Student: How does a minibinder grip the ycf66 protein of Trieres chinensis, whose helices offer a long, greasy surface interrupted by polar and charged groups?

The target is: MINFSFGPNIFLGFILGFGILLLYLLRFVKPEVARDEDLFFVTLGLLYSSILVVHGWRLDPILLFSQVLIIASVLGAGWENIRLRGLLVNLTKKKKEKK

The starting binder is: DHHHYEEEEEKIKTVLLLNIISSPLIGILYDNVKYYSEAIKLMKELGYSEKEIEELKKKREFTKKEIKITKIIHIIHLIAV

In silico complex, binder last:
Amino acid sequence: MINFSFGPNIFLGFILGFGILLLYLLRFVKPEVARDEDLFFVTLGLLYSSILVVHGWRLDPILLFSQVLIIASVLGAGWENIRLRGLLVNLTKKKKEKK
Amino acid sequence: DHHHYEEEEEKIKTVLLLNIISSPLIGILYDNVKYYSEAIKLMKELGYSEKEIEELKKKREFTKKEIKITKIIHIIHLIAV
């Protein structure tokens, strides 16, 4: 009998994976900010999520808390990265118009 | 207690793997600092208000703190193994 215990690691893994997928899908709303390099970071983020889901049960509470901090930073930074790219596009257009 | 040694080794491998994968993800934070600096420069050239520029400067400083904290977390993970 295999007994699967669902710990906080699975929850954190799905939060990261789902958040990264949502951020990636956001580029369909603003395609002008999309970069080819985003696929690399999405792949790394999904890999991180998968490792947390599969292997994260091995982490003690202190290490899991550090994972919460890293996940929050990655998701927040990803959102801000997309927002900043949009801002830069707008500012660049305004600079060219003022020429 | 051989099972304990194997279990501890697998934990160490998991921590190291997570560190390796998350190190490039810190690059997003560095990109954000760069983009903040570029945006601030353009806003000054276009004559944006000091309030708007100061808001971006505060966000840039917060992002720099996030980089420091993430690096500290990575160092702590390496010491723990």

Tutor: It has to cover the hydrocarbon while giving those groups partners. All structures and binding changes here are computed, not measured. Each variant mutates the parent, the best binder so far.

Student: Is Glu10 to Tyr, with Lys11 to Trp and Tyr36 to His, an upgrade?

Tutor: No, a predicted downgrade. Tyr10 gains a hydrogen bond to target His55, but Trp11 gives up a salt bridge to target Asp60, and His36 loses the hydrogen bond to target Glu80. The losses may outweigh the new aromatic packing.

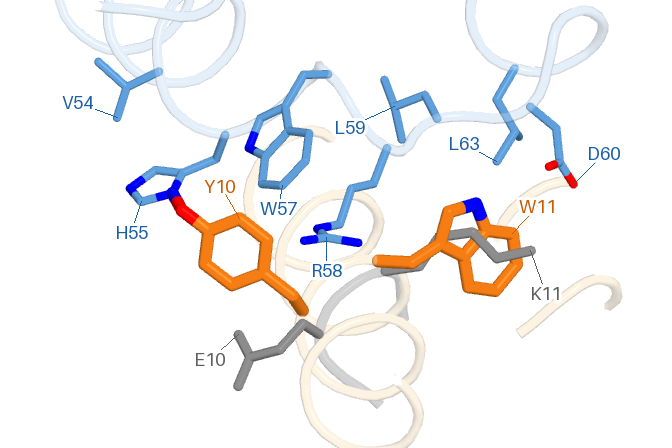
Lys11 to Trp and Glu10 to Tyr, with old side chains gray, new ones orange, and target residues including His55, Arg58 and Asp60 blue. Dashes in these pictures mark polar contacts in a single prediction; the discussion ignores those that don't recur across predictions.

Student: True or false: His77 to Gln would cost some binding.

Tutor: False; it gains predicted binding and becomes the parent. Gln77 keeps histidine's hydrogen bond to target Ser66 and adds packing against target Leu63. The flexible amide probably fits better than the ring.

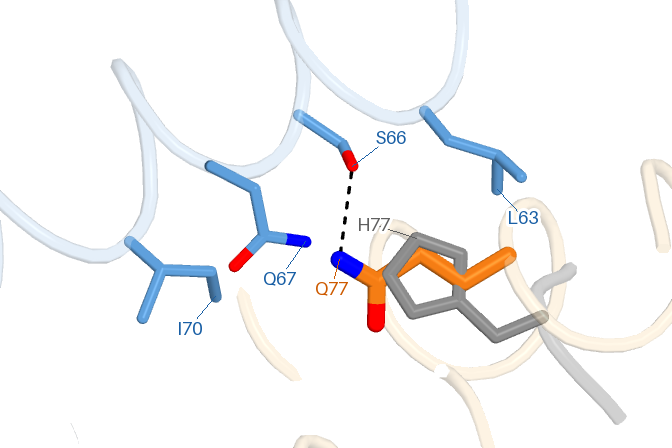
His77 to Gln beside target Leu63 and Ser66.

Student: Does it bind better with Ile21 to Arg, Gly27 to Met and Tyr36 to Lys?

Tutor: No, far worse in the model, and the binder shifts. Arg21 abandons target Leu44 and Leu47 to hydrogen-bond with target Ser66. Placing a charge in a greasy patch may be the problem, although Met27 reaches target Phe41 and Lys36 pairs with target Glu80.

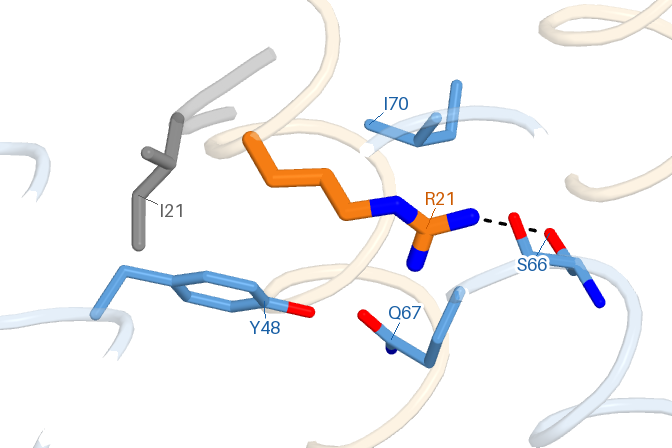
Ile21 to Arg near target Tyr48 and Ser66, with the old binder overlaid on the new pose.

Student: Does Ser22 to Leu reduce binding?

Tutor: Yes, it reduces predicted binding. Serine rests against target Tyr48, whereas leucine meets target Ile70, and binder Leu25 leaves target Phe41. Extra bulk seems to disturb neighboring packing.

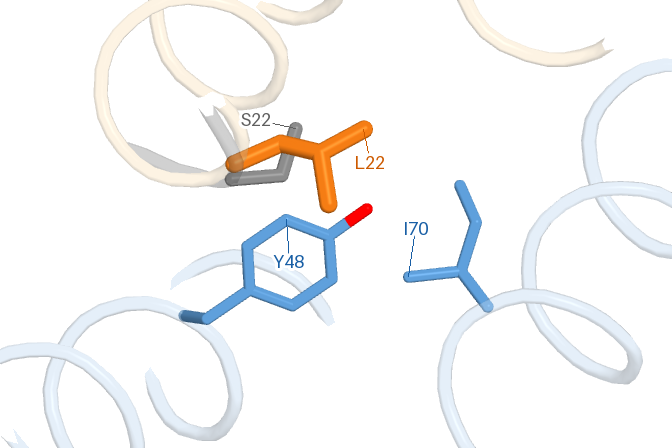
Ser22 to Leu with target Tyr48 and Ile70.

Student: Is Asp31 to Glu with Tyr35 to Asp an upgrade?

Tutor: No, more of a predicted sidegrade. Glu31 keeps the salt bridge to target Arg35 and adds one to target Arg85. Asp35 also pairs with target Arg35 but loses the ring's packing on target Asn81 and Arg85, perhaps cancelling the gain.

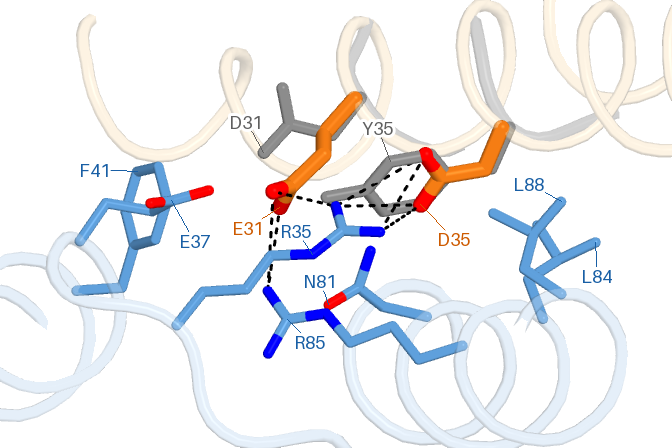
Tyr35 to Asp and Asp31 to Glu near target Arg35, Asn81 and Arg85.

Student: True or false: Ile21 to Leu, Asp31 to Gln and Tyr36 to Ile would cost binding.

Tutor: False; modelled binding is retained. Leu21 still covers target Leu47 and Tyr48, and Gln31 trades a salt bridge for hydrogen bonds. Ile36 lets go of target Glu80, but binder Lys59 pairs with that acid, possibly compensating.

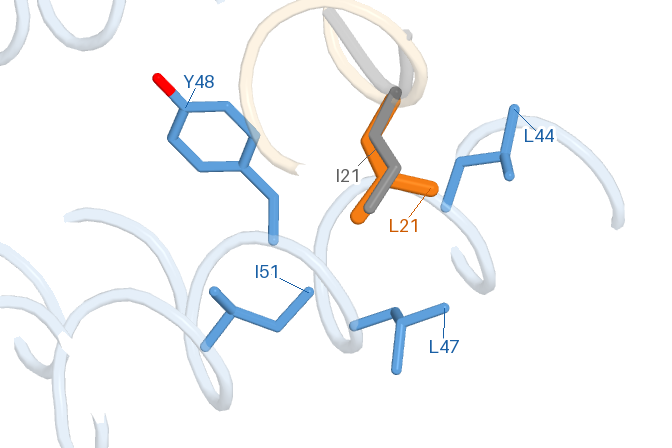
Ile21 to Leu beside target Leu44, Leu47 and Tyr48.

Student: Is binding better with Leu56 to Phe and Ile73 to Phe?

Tutor: No, it is predicted to be about the same. Phe56 makes fuller contact with target Leu87, while Phe73 exchanges target Leu69 for Ser66. Lost packing on target Leu63 may offset any benefit.

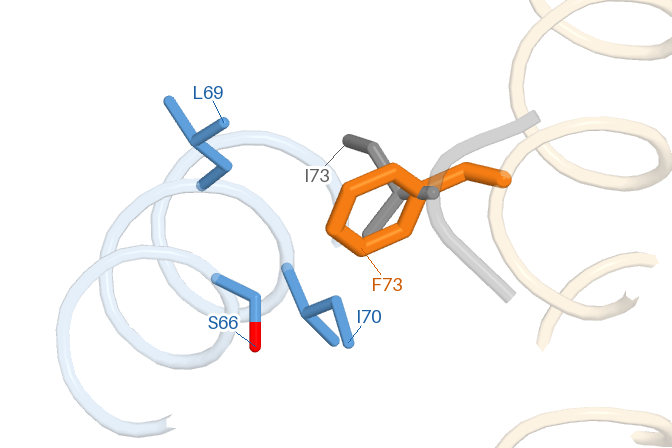
Ile73 to Phe near target Ser66, Leu69 and Ile70.

Student: Do Ile12 to Leu, Leu18 to Gln and Tyr35 to Asp reduce binding?

Tutor: Yes, computed binding falls. Position 12 stays off the interface. Gln18 keeps leucine's neighbors, target Tyr48 and Ile51, which probably suit a polar amide poorly. Asp35 again sheds the ring's packing, now without Glu31 alongside.

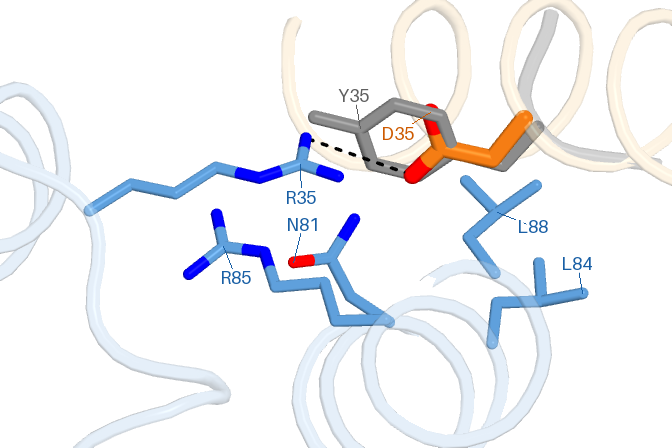
Tyr35 to Asp among target Arg35, Leu84 and Leu88.

Student: Is Ser22 to Trp an upgrade?

Tutor: No, a modelled downgrade. Like leucine, tryptophan meets target Ile70 instead of Tyr48, and binder Ile21 loses target Leu44 and Leu47. Room here appears limited.

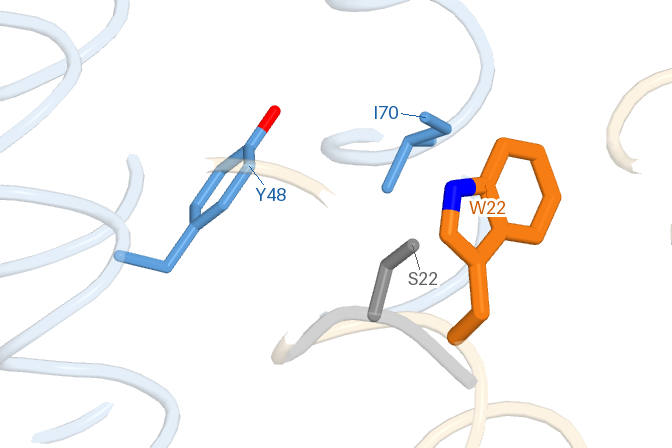
Ser22 to Trp with target Tyr48 and Ile70.

Student: True or false: Asp31 to Glu, Ala39 to Asn and Leu78 to Ile would weaken binding.

Tutor: False; binding is expected to hold. Asn39 hydrogen-bonds to the target backbone at Leu84 and Leu88, on a helix alanine only grazes. Glu31 adds a bond to target Asn81, and position 78 stays uninvolved. Losses at target Asp60 and Leu63 may balance this.

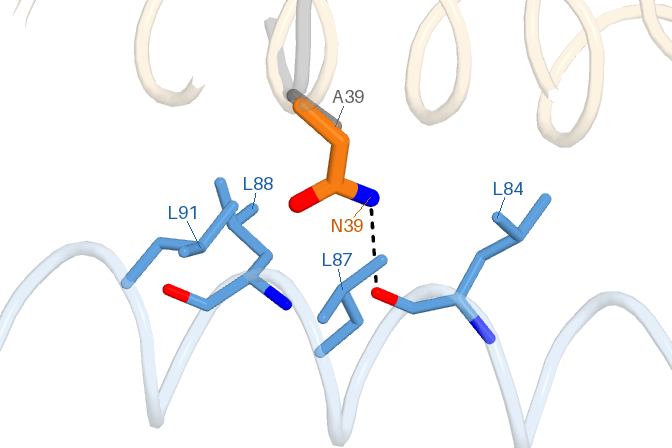
Ala39 to Asn beside target Leu84, Leu87, Leu88 and Leu91.

Student: Does it bind better with Glu10 to Tyr, Met43 to Leu and Glu66 to Thr?

Tutor: No, about the same by prediction. Tyr10 and Leu43 inherit the contacts with target Arg58 and Leu91 respectively, and Thr66 merely brushes target Ser73.

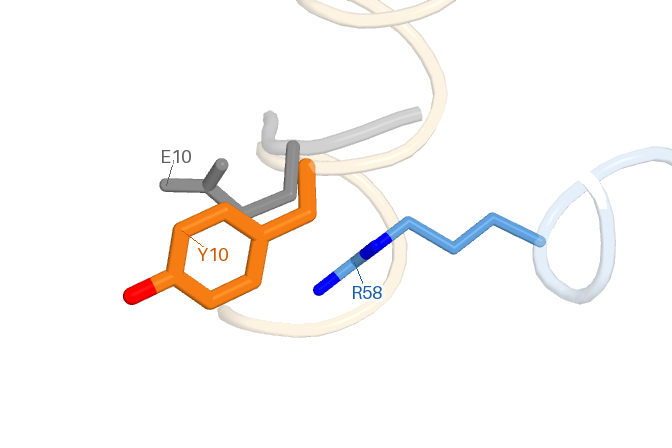
Glu10 to Tyr beside target Arg58.

Student: Do Glu45 to Asp and Ala80 to Val reduce binding?

Tutor: No, predicted binding holds. The shorter acid still pairs with target Lys95, and valine, like alanine, rests on target Leu63.

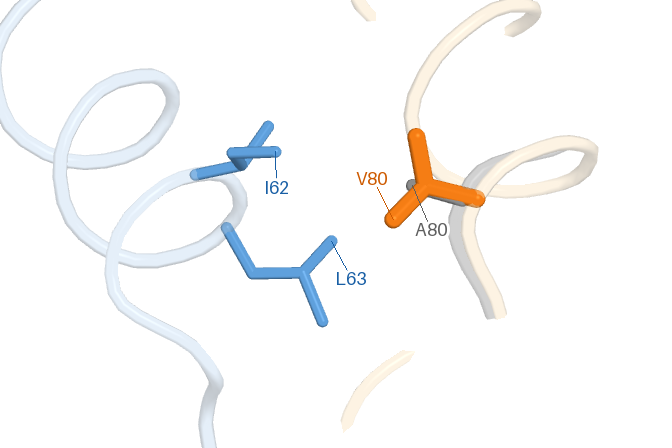
Ala80 to Val near target Ile62 and Leu63.

Student: Is Tyr35 to Leu with Gln77 to His an upgrade?

Tutor: No, a slight predicted downgrade. Leu35 still covers target Leu84 and Leu88 but cannot make tyrosine's hydrogen bond to target Arg35. His77 surrenders target Leu63, so that reversal alone might explain the drop.

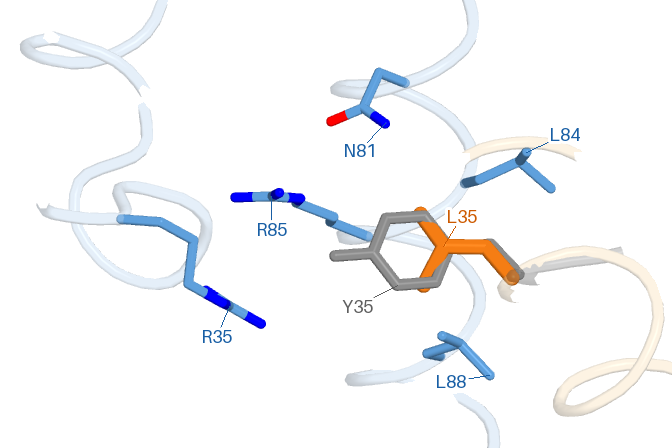
Tyr35 to Leu among target Arg35, Leu84 and Leu88.

Student: True or false: Glu10 to Asp would cost binding.

Tutor: False; computed binding is retained. Asp10 stays against target Arg58 and adds a salt bridge with it. Such pairs often bring little when water competes for the charges.

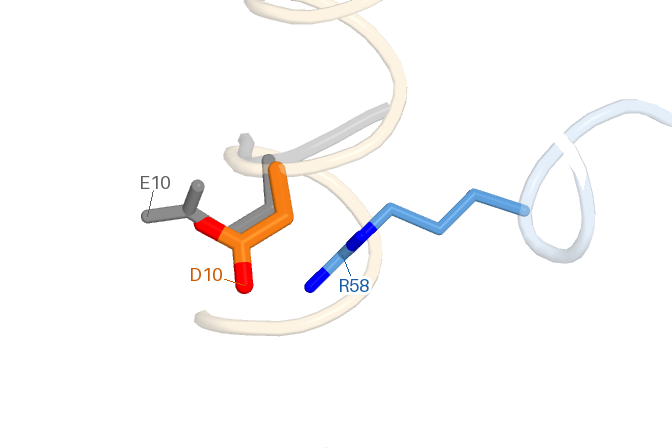
Glu10 to Asp beside target Arg58.

Student: Is binding better with Thr14 to Asn, Tyr36 to Val and His74 to Leu?

Tutor: No, it is predicted to be far worse. Position 14 moves from target His55 to Leu59, Val36 loses the bond to target Glu80, and position 74 loses its faint touch on target Ile70. Binder Leu18 also leaves target Tyr48. No one mutation can be blamed.

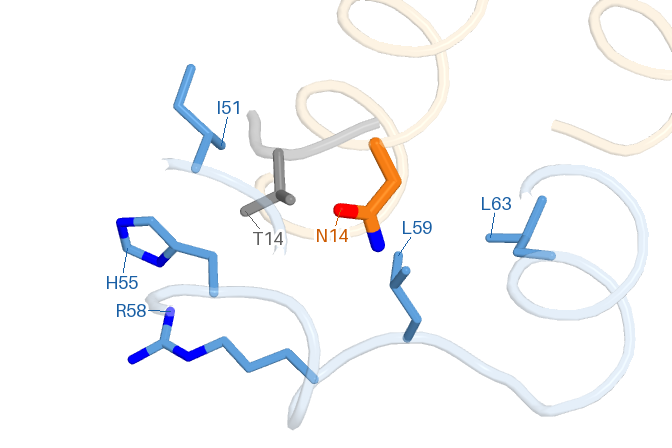
Thr14 to Asn near target His55 and Leu59.

Student: Do Glu10 to Asp, Leu18 to Trp and Glu66 to Asp reduce binding?

Tutor: Yes, modelled binding drops. Trp18 adds target Leu52, Leu59 and Gln67 to leucine's contacts, but the salt bridge to target Asp60 disappears. Since Asp10 alone is neutral and position 66 makes no contact, the bulky ring is the likeliest cause.

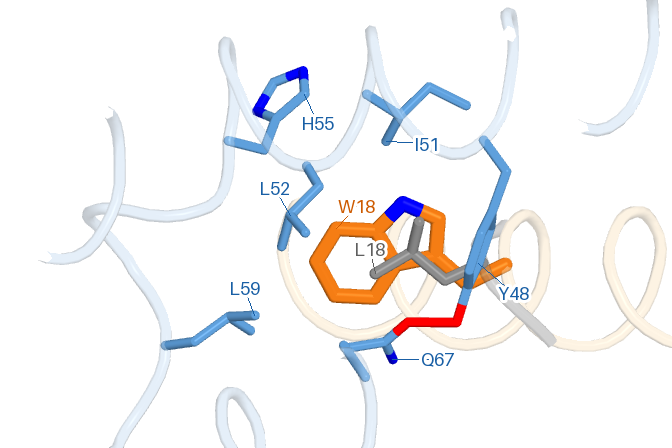
Leu18 to Trp among target Tyr48, Ile51, Leu52 and Leu59.

Student: Is Ile28 to Tyr with Gln77 to His an upgrade?

Tutor: No, a computed downgrade. Tyr28 keeps target Phe41 and hydrogen-bonds to target Asp38, but loses isoleucine's fit against target Ala77 and Asn81. His77 again forfeits target Leu63, leaving tyrosine's share uncertain.

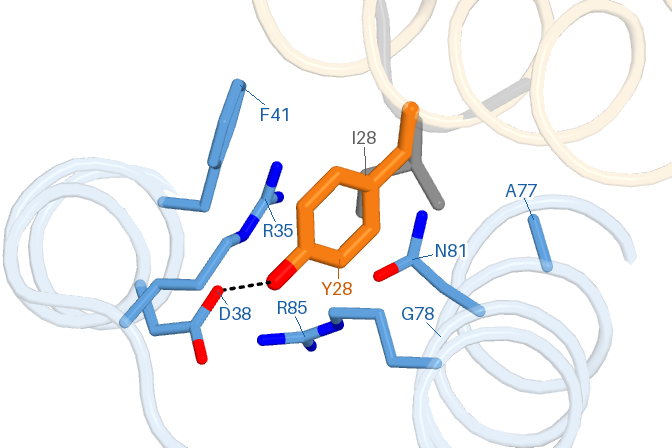
Ile28 to Tyr near target Asp38, Phe41 and Ala77.

Student: True or false: Asp31 to Glu and Ala80 to Leu would cost binding.

Tutor: False; predicted binding rises slightly, and both mutations enter the parent. Glu31 keeps its salt bridge to target Arg35 and adds a hydrogen bond to target Asn81. Leu80 extends beyond target Leu63 to Ile62. Longer reach may help at either position.

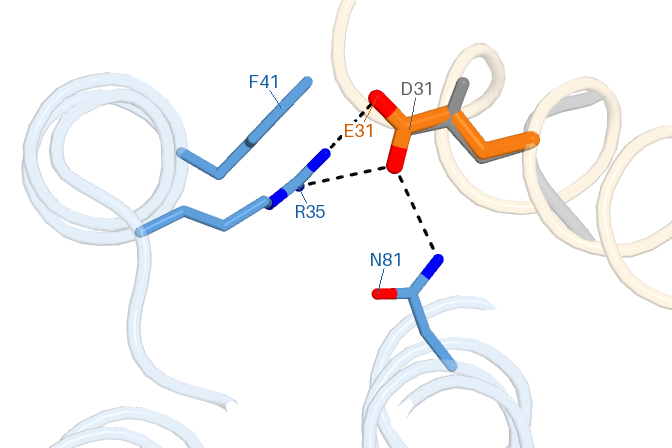
Asp31 to Glu with target Arg35, Phe41 and Asn81.

Student: Does it bind better with Ser22 to Gly, Pro24 to Gly and Glu66 to Val?

Tutor: Yes, better in the model, so this becomes the parent. The glycines only skim target Tyr48 and Leu44, where serine and proline pack, while binder Leu25 gains target Tyr48. Val66 grazes target Ser73. Removing bulk and a helix-straining proline may let the helix settle, though the effects aren't separated.

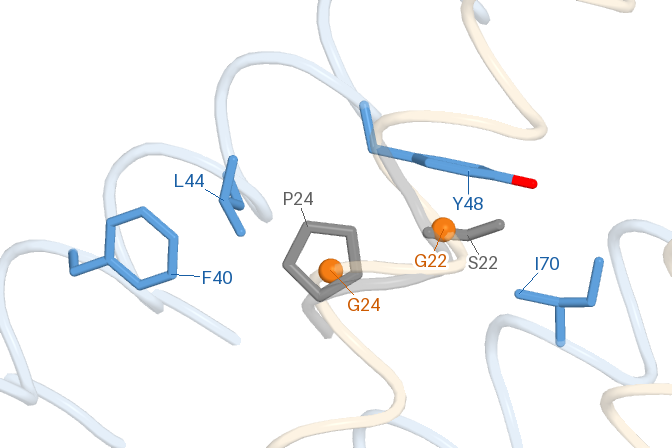
Pro24 to Gly and Ser22 to Gly near target Leu44 and Tyr48.

Student: Which design is best overall?

Tutor: That one, predicted to bind far better than the start. It carries Gly22, Gly24, Glu31, Val66, Gln77 and Leu80.

Its sequence is: DHHHYEEEEEKIKTVLLLNIIGSGLIGILYENVKYYSEAIKLMKELGYSEKEIEELKKKREFTKKVIKITKIIHIIQLILV

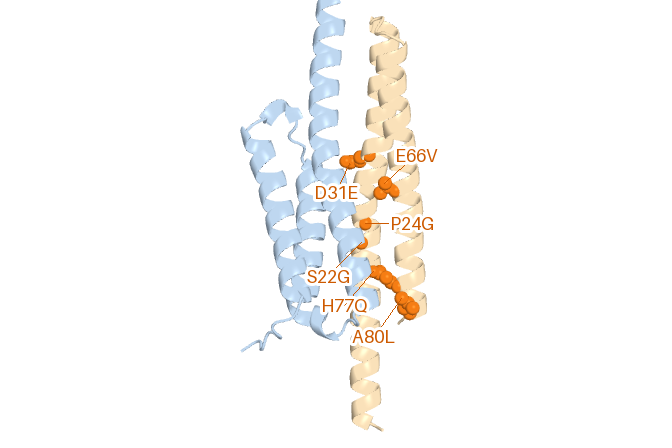
The final complex, target pale blue and binder pale orange, with side chains that differ from the start as orange spheres.

Student: So what does this target want from a binder?

Tutor: The predictions favor a stripe of medium-sized hydrophobic side chains at binder positions 18, 21, 25 and 28, covering target Phe41, Leu44, Tyr48 and Ile51, with a very small residue at 22. On the binder's second helix, they favor Gln77 against target Leu63 and Ser66, and perhaps Leu80 beside target Ile62.

Binder Glu31, Asn32, Tyr35 and Tyr36 supply polar partners for target Arg35, Glu80 and Asn81, while the tyrosine rings also cover target leucines. Each tyrosine can be replaced in some combination, but no such variant improves the prediction.

The clearest thing to avoid is bulk at binder position 22. Combined mutations also argue against a charge at 21 and a polar or oversized residue at 18. New contacts seem to help little when they displace existing packing.